# Design review: a nanobody against ribonuclease VapC

Target, bacterial ribonuclease VapC: MGLLLDSDVIIDHLNNKSDYLSSIVSISKEDLFISIINWSEIMYGIRKSKSPIKATKQFTSFIIDLDIKIFELDLKVADKFIDIKIDLEKKGTRLEDFDLIIASTAIVNNLTLITKNVKHFSRIPDIQIYPKITS

Starting nanobody, numbered sequentially along the chain: QVQLQESGGGLVQPGGSLRLSCTASESGVLDHVAGWYRQISGKERELVARIRSALKSIDYSDSVKGRFTITRDNTKNTVYLQMNSLKRGDTAVYYCNAKVFEDFRVVDIWGQGTQVTVSS

The predicted pose of the binder on its target:
């Protein structure tokens, strides 16, 4: 069992805007993951930043120190993404494709998602979302 | 290819000291995670000391804590292991290790190893 880190939680951590991720990592012994979408979103922001070399180094050190593994988009995840997208369309609910791929990565691989957008992702069936820090 | 070169191994008496050096062929290789492992004959390779830069921590195995000190000089692309109060049980091949992010994966880079022999 493991934790899938959404981009927003990582970005806030790297910008020193929150202790949320640090508190979870200190308590949990779960393996840590990101999806290929999360990597893409973070690297996009890094490459547009004022100091892309420095920011890349910070992100790389974060990945290495926490032994974060990156899930690629495979056919199982894509198949789940399609099912979820069609189901949500039938219900009149609209979520961005990237969020659906992140959620599908978590569901297929039995991961618990850590995100600041709990209400947003809670609309997706079968997703496990990490509880908020109580203290 | 990126290479790690160890030096400073040798024969030493119990209670003696050695300083191991490990130099990376390129800058930046030792910036994230760098450390020392050893392999005692007939056993699996084990951690001796490790620097983790993002966590700002240094890890030592219990068997060497208080006797060994790891340091790093990024201007020289070098990591050091100062080994004091050496015991016969410290006899091993010592390997330098770094972790880098290559091809979208965390990858270990290992040196070839340097023999440390503690014997009278």
């Amino acid at each position: 069992m493991g934790l899938l880190l959404d981009s927003d939680v990582i970005i806030d951590h790297l910008n020193n805007k929150s202790d949320y991720l640090s508190s979870i990592v200190s308590i949990s012994k779960e393996d840590l993951f990101i999806s290929i979408i999360n990597w893409s979103e973070i690297m996009y922001g890094i490459r547009k930043s004022k100091s892309p070399i420095k920011a890349t180094k910070q992100f790389t050190s974060f990945i290495i120190d926490l032994d974060i593994k990156i899930f690629e988009l495979d056919l199982k995840v894509a198949d789940k993404f399609i099912d979820i997208k069609i189901d949500l369309e039938k219900k009149g609910t609209r979520l961005e494709d990237f969020d659906l791929i992140i959620a599908s990565t978590a569901i297929v691989n039995n991961l618990t998602l850590i995100t600041k957008n709990v209400k947003h992702f809670s609309r997706i069936p079968d997703i496990q979302i990490y509880p908020k820090i109580t203290s | 290819q990126v290479q790690l070169q160890e030096s400073g191994g040798g024969l030493v008496q119990p209670g003696g000291s050695l300083r191991l050096s490990c130099t990376a062929s390129e800058s930046g290789v030792l910036d994230h995670v760098a450390g020392w492992y050893r392999q005692i004959s007939g056993k699996e390779r084990e951690l001796v000391a490790r620097i983790r830069s993002a966590l700002k921590s240094i890890d030592y195995s219990d068997s060497v804590k208080g006797r060994f000190t790891i340091t790093r000089d990024n201007t020289k692309n070098t990591v050091y292991l100062q080994m004091n109060s050496l015991k016969r049980g410290d006899t091993a091949v010592y390997y330098c290790n770094a972790k880098v992010f290559e091809d979208f994966r965390v990858v270990d880079i290992w040196g070839q190893g340097t023999q440390v022999t503690v014997s009278s």

All structures and binding effects were computed, not measured.

## 1. Positions 100 and 104

The first candidate put isoleucine in place of Val100 and valine in place of Phe104 in the binder's CDR3. Val100 had grazed target Ile64, and Phe104 had rested against target Trp39. The variant was predicted to associate about as readily as the starting design, which remained the incumbent. Ile100 stayed peripheral, Val104 met target Ile70 instead of Trp39, and binder Ala54 gained target Phe62, so gains and losses may have balanced.

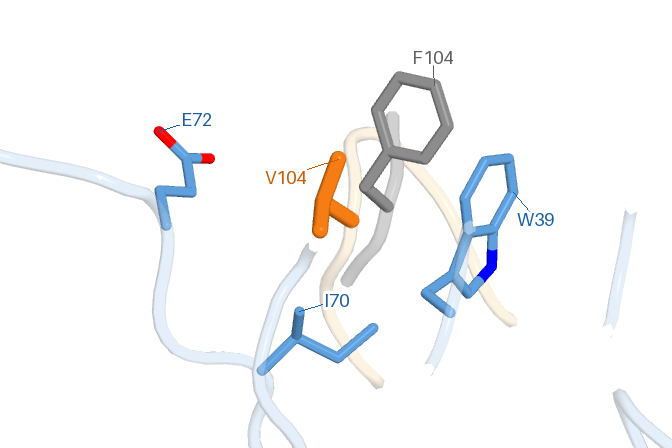
Valine (orange) in place of binder Phe104 (gray), with target Trp39, Ile70 and Glu72 (blue). Dashes in these pictures mark polar contacts in a single prediction; the description keeps to bonds found in a majority of the models.

## 2. Positions 53, 100 and 104

The binder took arginine in place of Ser53 in CDR2, isoleucine in place of Val100 and tryptophan in place of Phe104. The old residues had, respectively, brushed target Asp65, brushed Ile64 and leaned on Trp39. These substitutions seemed to leave predicted affinity where it was, and none was kept. Ile100 and Trp104 retained the old partners. Arg53 reached target Ser61 and Lys57, where repulsion between positive charges may have offset the added contact.

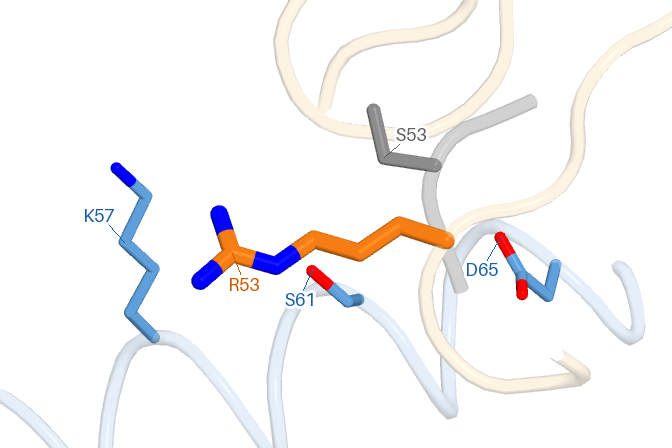
Arginine in place of binder Ser53, with target Lys57, Ser61 and Asp65.

## 3. Positions 55 and 106

This candidate carried lysine in place of Leu55 and leucine in place of Val106. In CDR2, Leu55 had contacted target Asp65 and Leu66, with a backbone hydrogen bond to Asp65; in CDR3, Val106 had covered target Ile63 and Ile64. Predicted affinity was far lower than the incumbent's, and both were dropped. No reliable bound structure emerged. A charge beside nonpolar Leu66 may have been costly, but the substitutions were not separated.

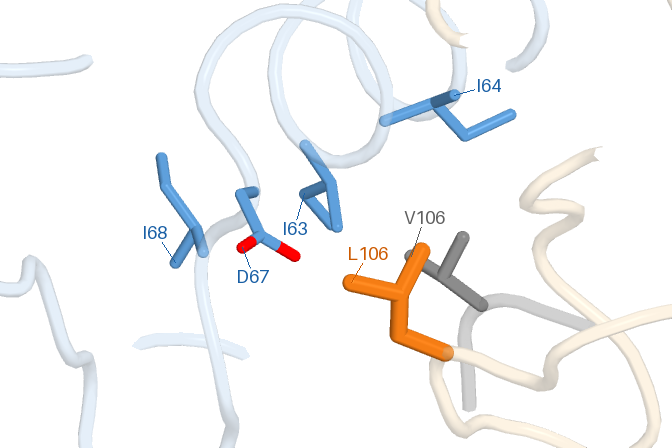
Leucine in place of binder Val106, with target Ile63, Ile64 and Asp67.

## 4. Position 101

Valine went in place of Phe101, a CDR3 residue whose ring had lain across target Thr60, Ile63, Ile64 and Ile70. The binder bearing it was predicted to stick worse than the incumbent and was set aside. Its placement was uncertain; valine was perhaps too short for this largely hydrophobic patch.

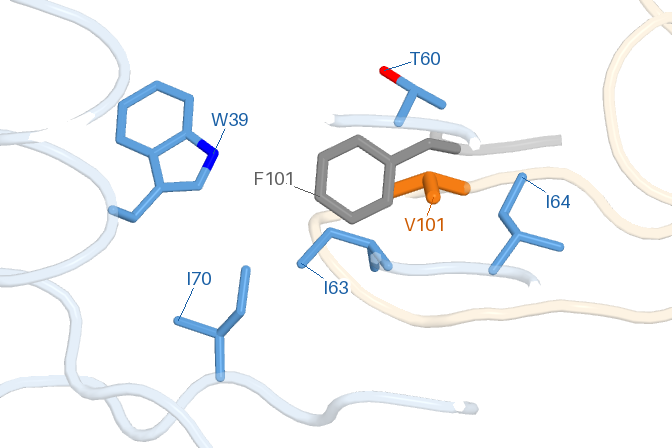
Valine in place of binder Phe101, with target Thr60, Ile63, Ile64 and Ile70.

## 5. Positions 101 and 104

The binder received tryptophan in place of Phe101, on that same patch, and serine in place of Phe104, the partner of target Trp39. It was modelled as associating less readily than the incumbent, which stayed. No trustworthy contacts could be assigned. Tryptophan may have been too bulky, serine too small and polar, or both.

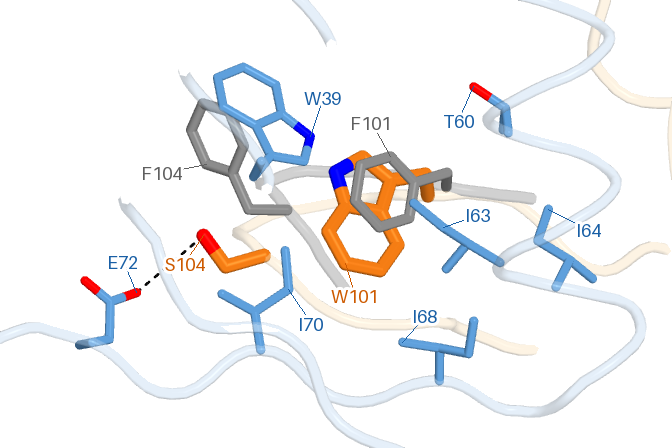
Tryptophan and serine in place of binder Phe101 and Phe104, with target Trp39, Thr60, Ile63, Ile64 and Ile70.

## 6. Position 101

Leucine in place of Phe101 offered target Thr60, Ile63, Ile64 and Ile70 an aliphatic partner instead of a ring. This appeared to raise predicted affinity, and the candidate became the incumbent. Leu101 kept those contacts except Ile70, which binder Phe104 took over. Leucine plausibly reached farther than valine while fitting more easily than either aromatic residue.

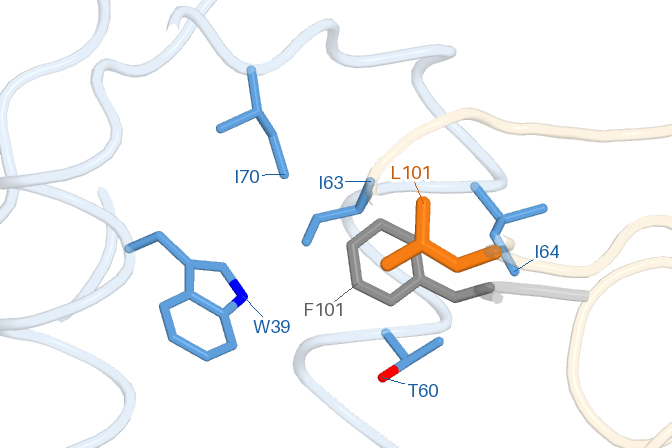
Leucine in place of binder Phe101, with target Thr60, Ile63, Ile64 and Ile70.

## 7. Position 54

Proline went in place of Ala54 in CDR2. The alanine had sat against target Ser61 and Asp65, with a backbone hydrogen bond to the latter. Against the incumbent, computed affinity was far lower, so alanine stayed. The complex could not be modelled with confidence. Proline lacks an amide hydrogen and restricts the backbone, either of which could have disrupted that bond.

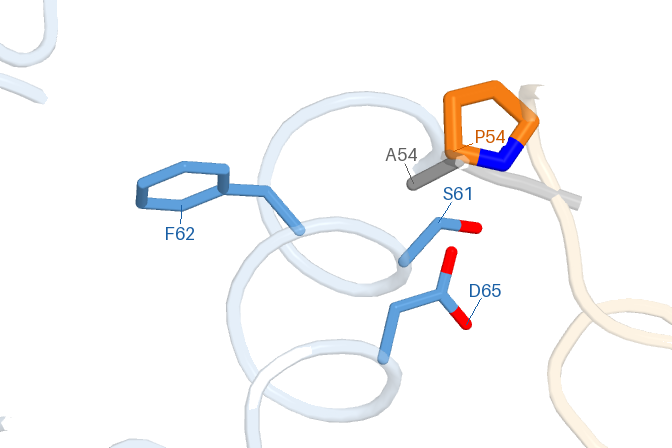
Proline in place of binder Ala54, with target Ser61, Phe62 and Asp65.

## 8. Positions 53 and 106

This candidate had isoleucine in place of both Ser53, which had skimmed target Ser61 and Asp65, and Val106, which had rested on target Ile64. It was predicted to stick far worse than the incumbent and was discarded. Ile53 only brushed Asp65, while Ile106 added target Ile63 and Asp67. These contacts did not explain the loss.

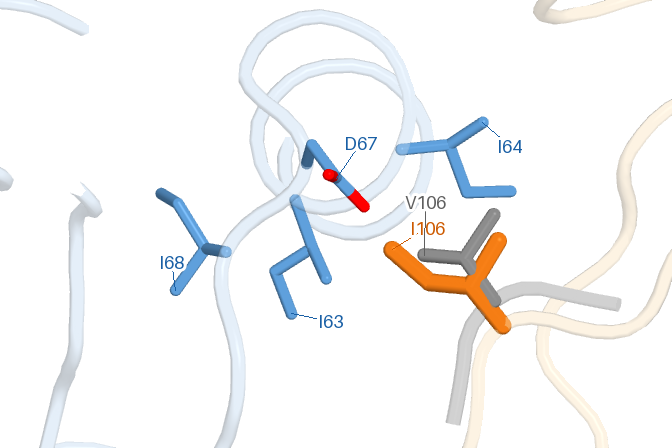
Isoleucine in place of binder Val106, with target Ile63, Ile64 and Asp67.

## 9. Positions 52 and 104

The binder took leucine in place of Arg52, a CDR2 neighbour of target Asp65, and methionine in place of Phe104, which had spanned target Trp39 and Ile70. The variant was predicted to associate more readily than the incumbent and replaced it. Leu52 still met Asp65, and Met104 extended its contacts to target Ile36. Flexible methionine may have followed this nonpolar surface better, though neither substitution could be credited alone.

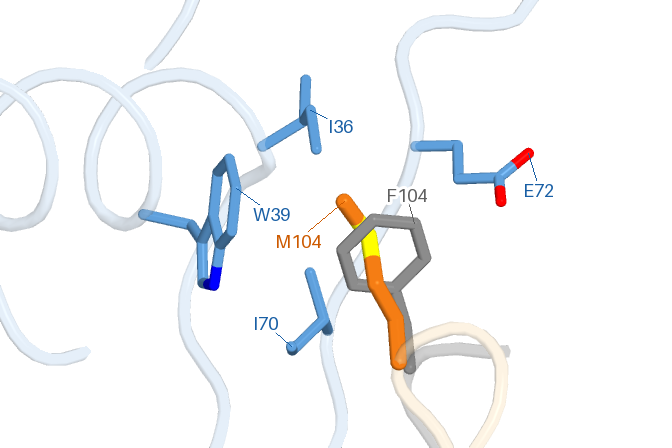
Methionine in place of binder Phe104, with target Ile36, Trp39 and Ile70.

## 10. Positions 52 and 104

Next came glycine in place of Leu52, which had touched target Asp65, and phenylalanine in place of Met104, which had touched target Ile36, Trp39 and Ile70. The pair left predicted affinity far lower and was not kept. Gly52 scarcely reached Asp65, and Phe104 lost Ile36. CDR2 also rearranged: Ser53 gained a hydrogen bond to target Ser61, Ala54 lost that partner, and Leu55 traded packing against Asp65 for target His13. Glycine may have loosened the loop, although its effect was not isolated.

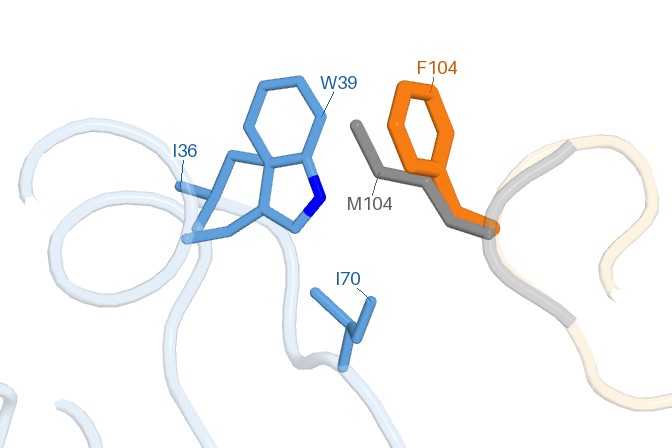
Phenylalanine in place of binder Met104, with target Ile36, Trp39 and Ile70.

## 11. Position 54

Leucine went in place of binder Ala54, then nestled against target Ser61, Phe62 and Asp65. Modelled affinity fell far below the incumbent's, and alanine was retained. Leu54 kept those partners and the backbone hydrogen bond to Asp65, while binder His32 gained target Lys57. The contacts offered no explanation; strain from the larger side chain was one possibility.

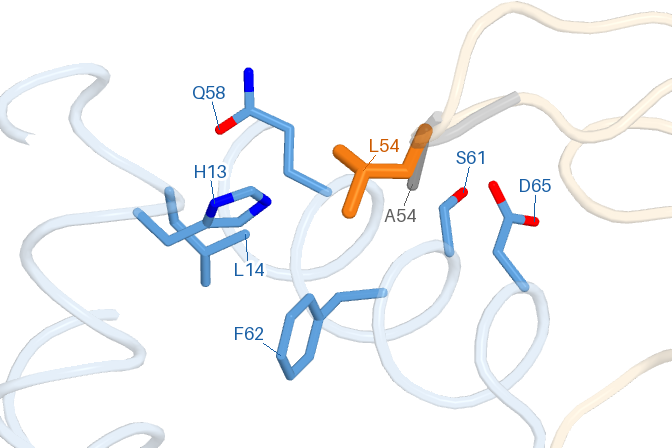
Leucine in place of binder Ala54, with target Ser61, Phe62 and Asp65.

## 12. Position 106

Isoleucine in place of binder Val106, which had contacted only target Ile64, was now tried alone. This binder was predicted to stick better than the incumbent and succeeded it. Ile106 reached target Ile63 and Asp67 as well, its extra carbon probably filling space along the helix. That pointed to Ile53 as the liability in candidate 8, although the backgrounds differed.

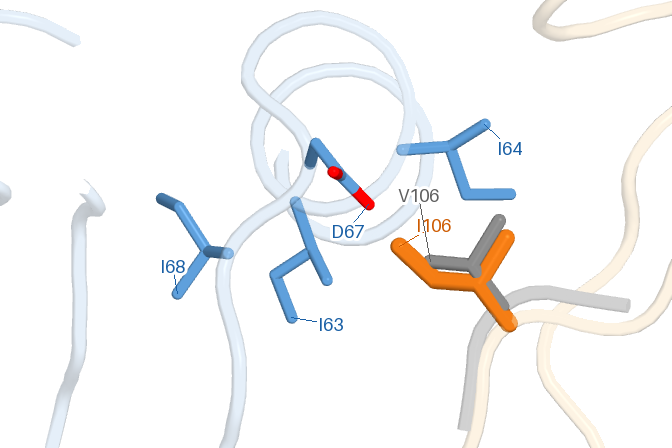
Isoleucine in place of binder Val106, with target Ile63, Ile64, Asp67 and Ile68.

## 13. Position 53

This candidate put isoleucine in place of Ser53, which by then made a backbone hydrogen bond to target Asp65. It was computed to associate far less readily than the incumbent and was dropped. The bond survived and binder His32 gained target Lys57, so lost contacts were not the evident cause. Since arginine had been tolerated in candidate 2, isoleucine's branching near the backbone or its hydrophobicity seemed likelier than size alone.

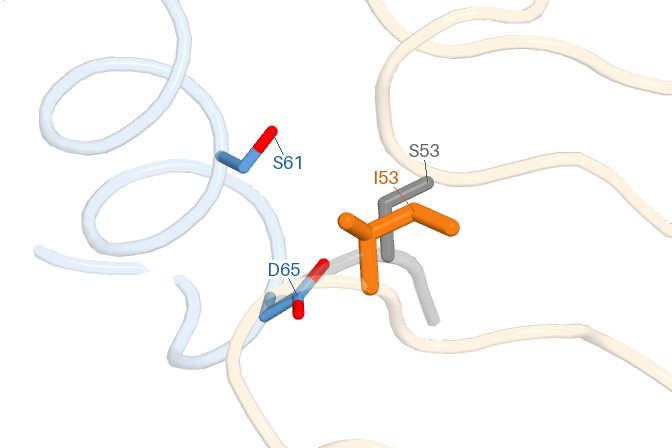
Isoleucine in place of binder Ser53, with target Ser61 and Asp65.

## 14. Position 55

Aspartate went in place of binder Leu55, which had lain against target Asp65 and Leu66 with a backbone hydrogen bond to Asp65. This left expected affinity far lower, so leucine stayed. Asp55 found no stable partner. Binder Leu52 lost Asp65, and Ala54 lost its bond to Asp65 and its contact with target Ser61, although binder Ser53 gained hydrogen bonds to both. Repulsion between the aspartates probably displaced the loop.

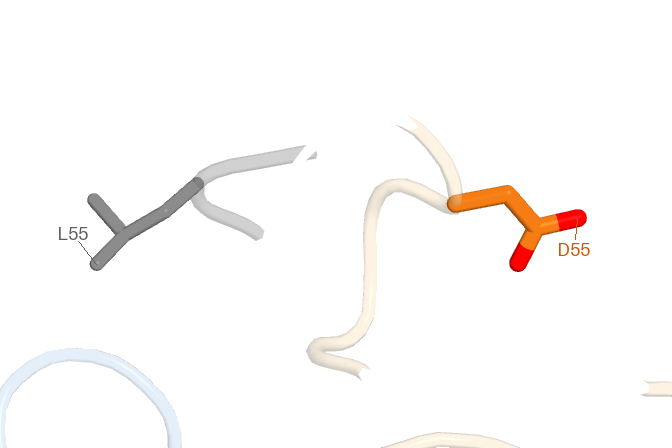
Aspartate in place of binder Leu55, with the old binder laid onto the new pose and no target residue drawn.

## 15. Positions 28, 33 and 104

CDR1 received asparagine in place of Gly28 and alanine in place of Val33, and CDR3 leucine in place of Met104. Gly28 had lacked a steady partner, Val33 had touched target Ile64 and Asp65, and Met104 had covered target Ile36, Trp39 and Ile70. Predicted affinity was higher than the incumbent's, and all were carried forward. Asn28 hydrogen-bonded to target Lys57, which binder His32 also reached. Ala33 merely grazed the old partners, and Leu104 gave up Ile36. Gains around Lys57 may have outweighed the lost packing, but no substitution was tested alone.

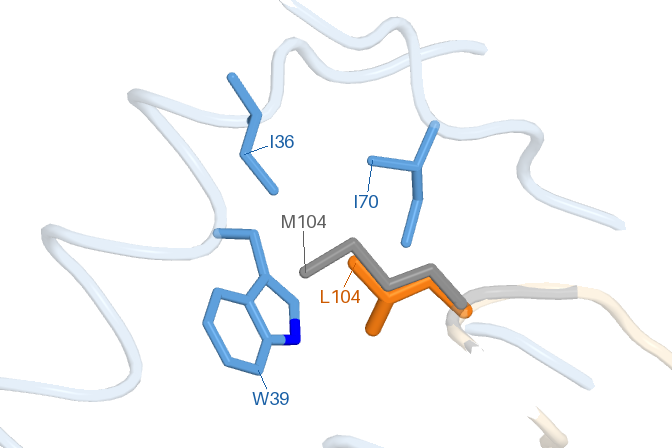
Leucine in place of binder Met104, with target Ile36, Trp39 and Ile70.

## 16. Position 54

Lysine went in place of binder Ala54, which still adjoined target Ser61, Phe62 and Asp65. The binder bearing it was predicted to stick far worse than the incumbent and was rejected. No dependable complex emerged. As with leucine, limited room was a plausible cause, despite the opposite charge on Asp65.

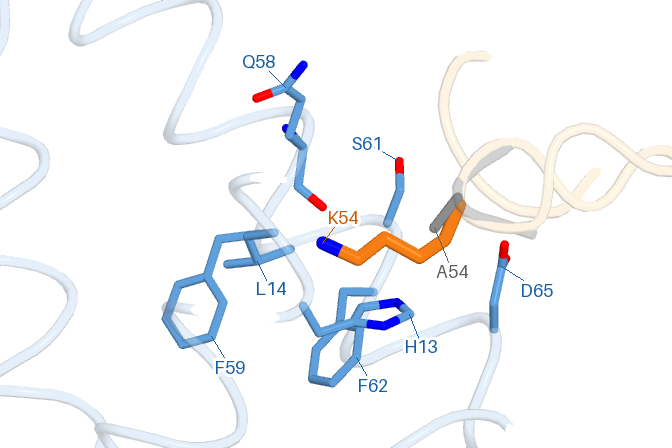
Lysine in place of binder Ala54, laid onto the earlier design's pose, with target Ser61, Phe62 and Asp65.

## The final design and what the predictions favored

Candidate 15 was the best overall, with predicted binding far better than the starting design's. It carried Asn28, Ala33, Leu52, Leu101, Leu104 and Ile106.

Final sequence: QVQLQESGGGLVQPGGSLRLSCTASESNVLDHAAGWYRQISGKERELVARILSALKSIDYSDSVKGRFTITRDNTKNTVYLQMNSLKRGDTAVYYCNAKVLEDLRIVDIWGQGTQVTVSS

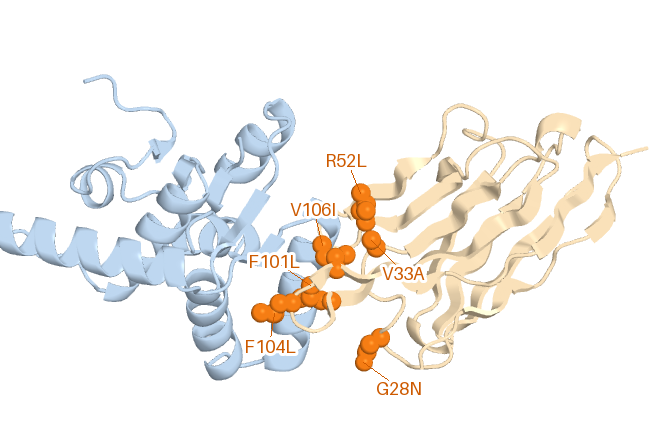
The final complex, with the target pale blue, the binder pale orange and side chains that differ from the start as orange spheres.

The predictions favored a binder that engaged the helical stretch from target Lys57 to Leu66 with every CDR. CDR1 supplied polar partners: a hydrogen bond from Asn28 and a salt bridge from Asp31 to target Lys57, and a hydrogen bond from His32 to target Ser61.

In CDR3 they favored medium-sized hydrophobic side chains: Leu101 against target Thr60 and Ile63, and Ile106 against target Ile63, Ile64 and Asp67. Leucine or methionine at binder position 104 appeared to suit target Trp39 and Ile70, though only in combined substitutions. Valine at 101 was disfavored, as was Trp101 paired with Ser104.

CDR2 was the least forgiving loop. The predictions favored Leu52 beside target Asp65, with Ser53, a small Ala54 and a nonpolar Leu55 making backbone hydrogen bonds to it. They argued against isoleucine at 53, proline or bulk at 54 and aspartate at 55, and less certainly against lysine at 55 and glycine at 52.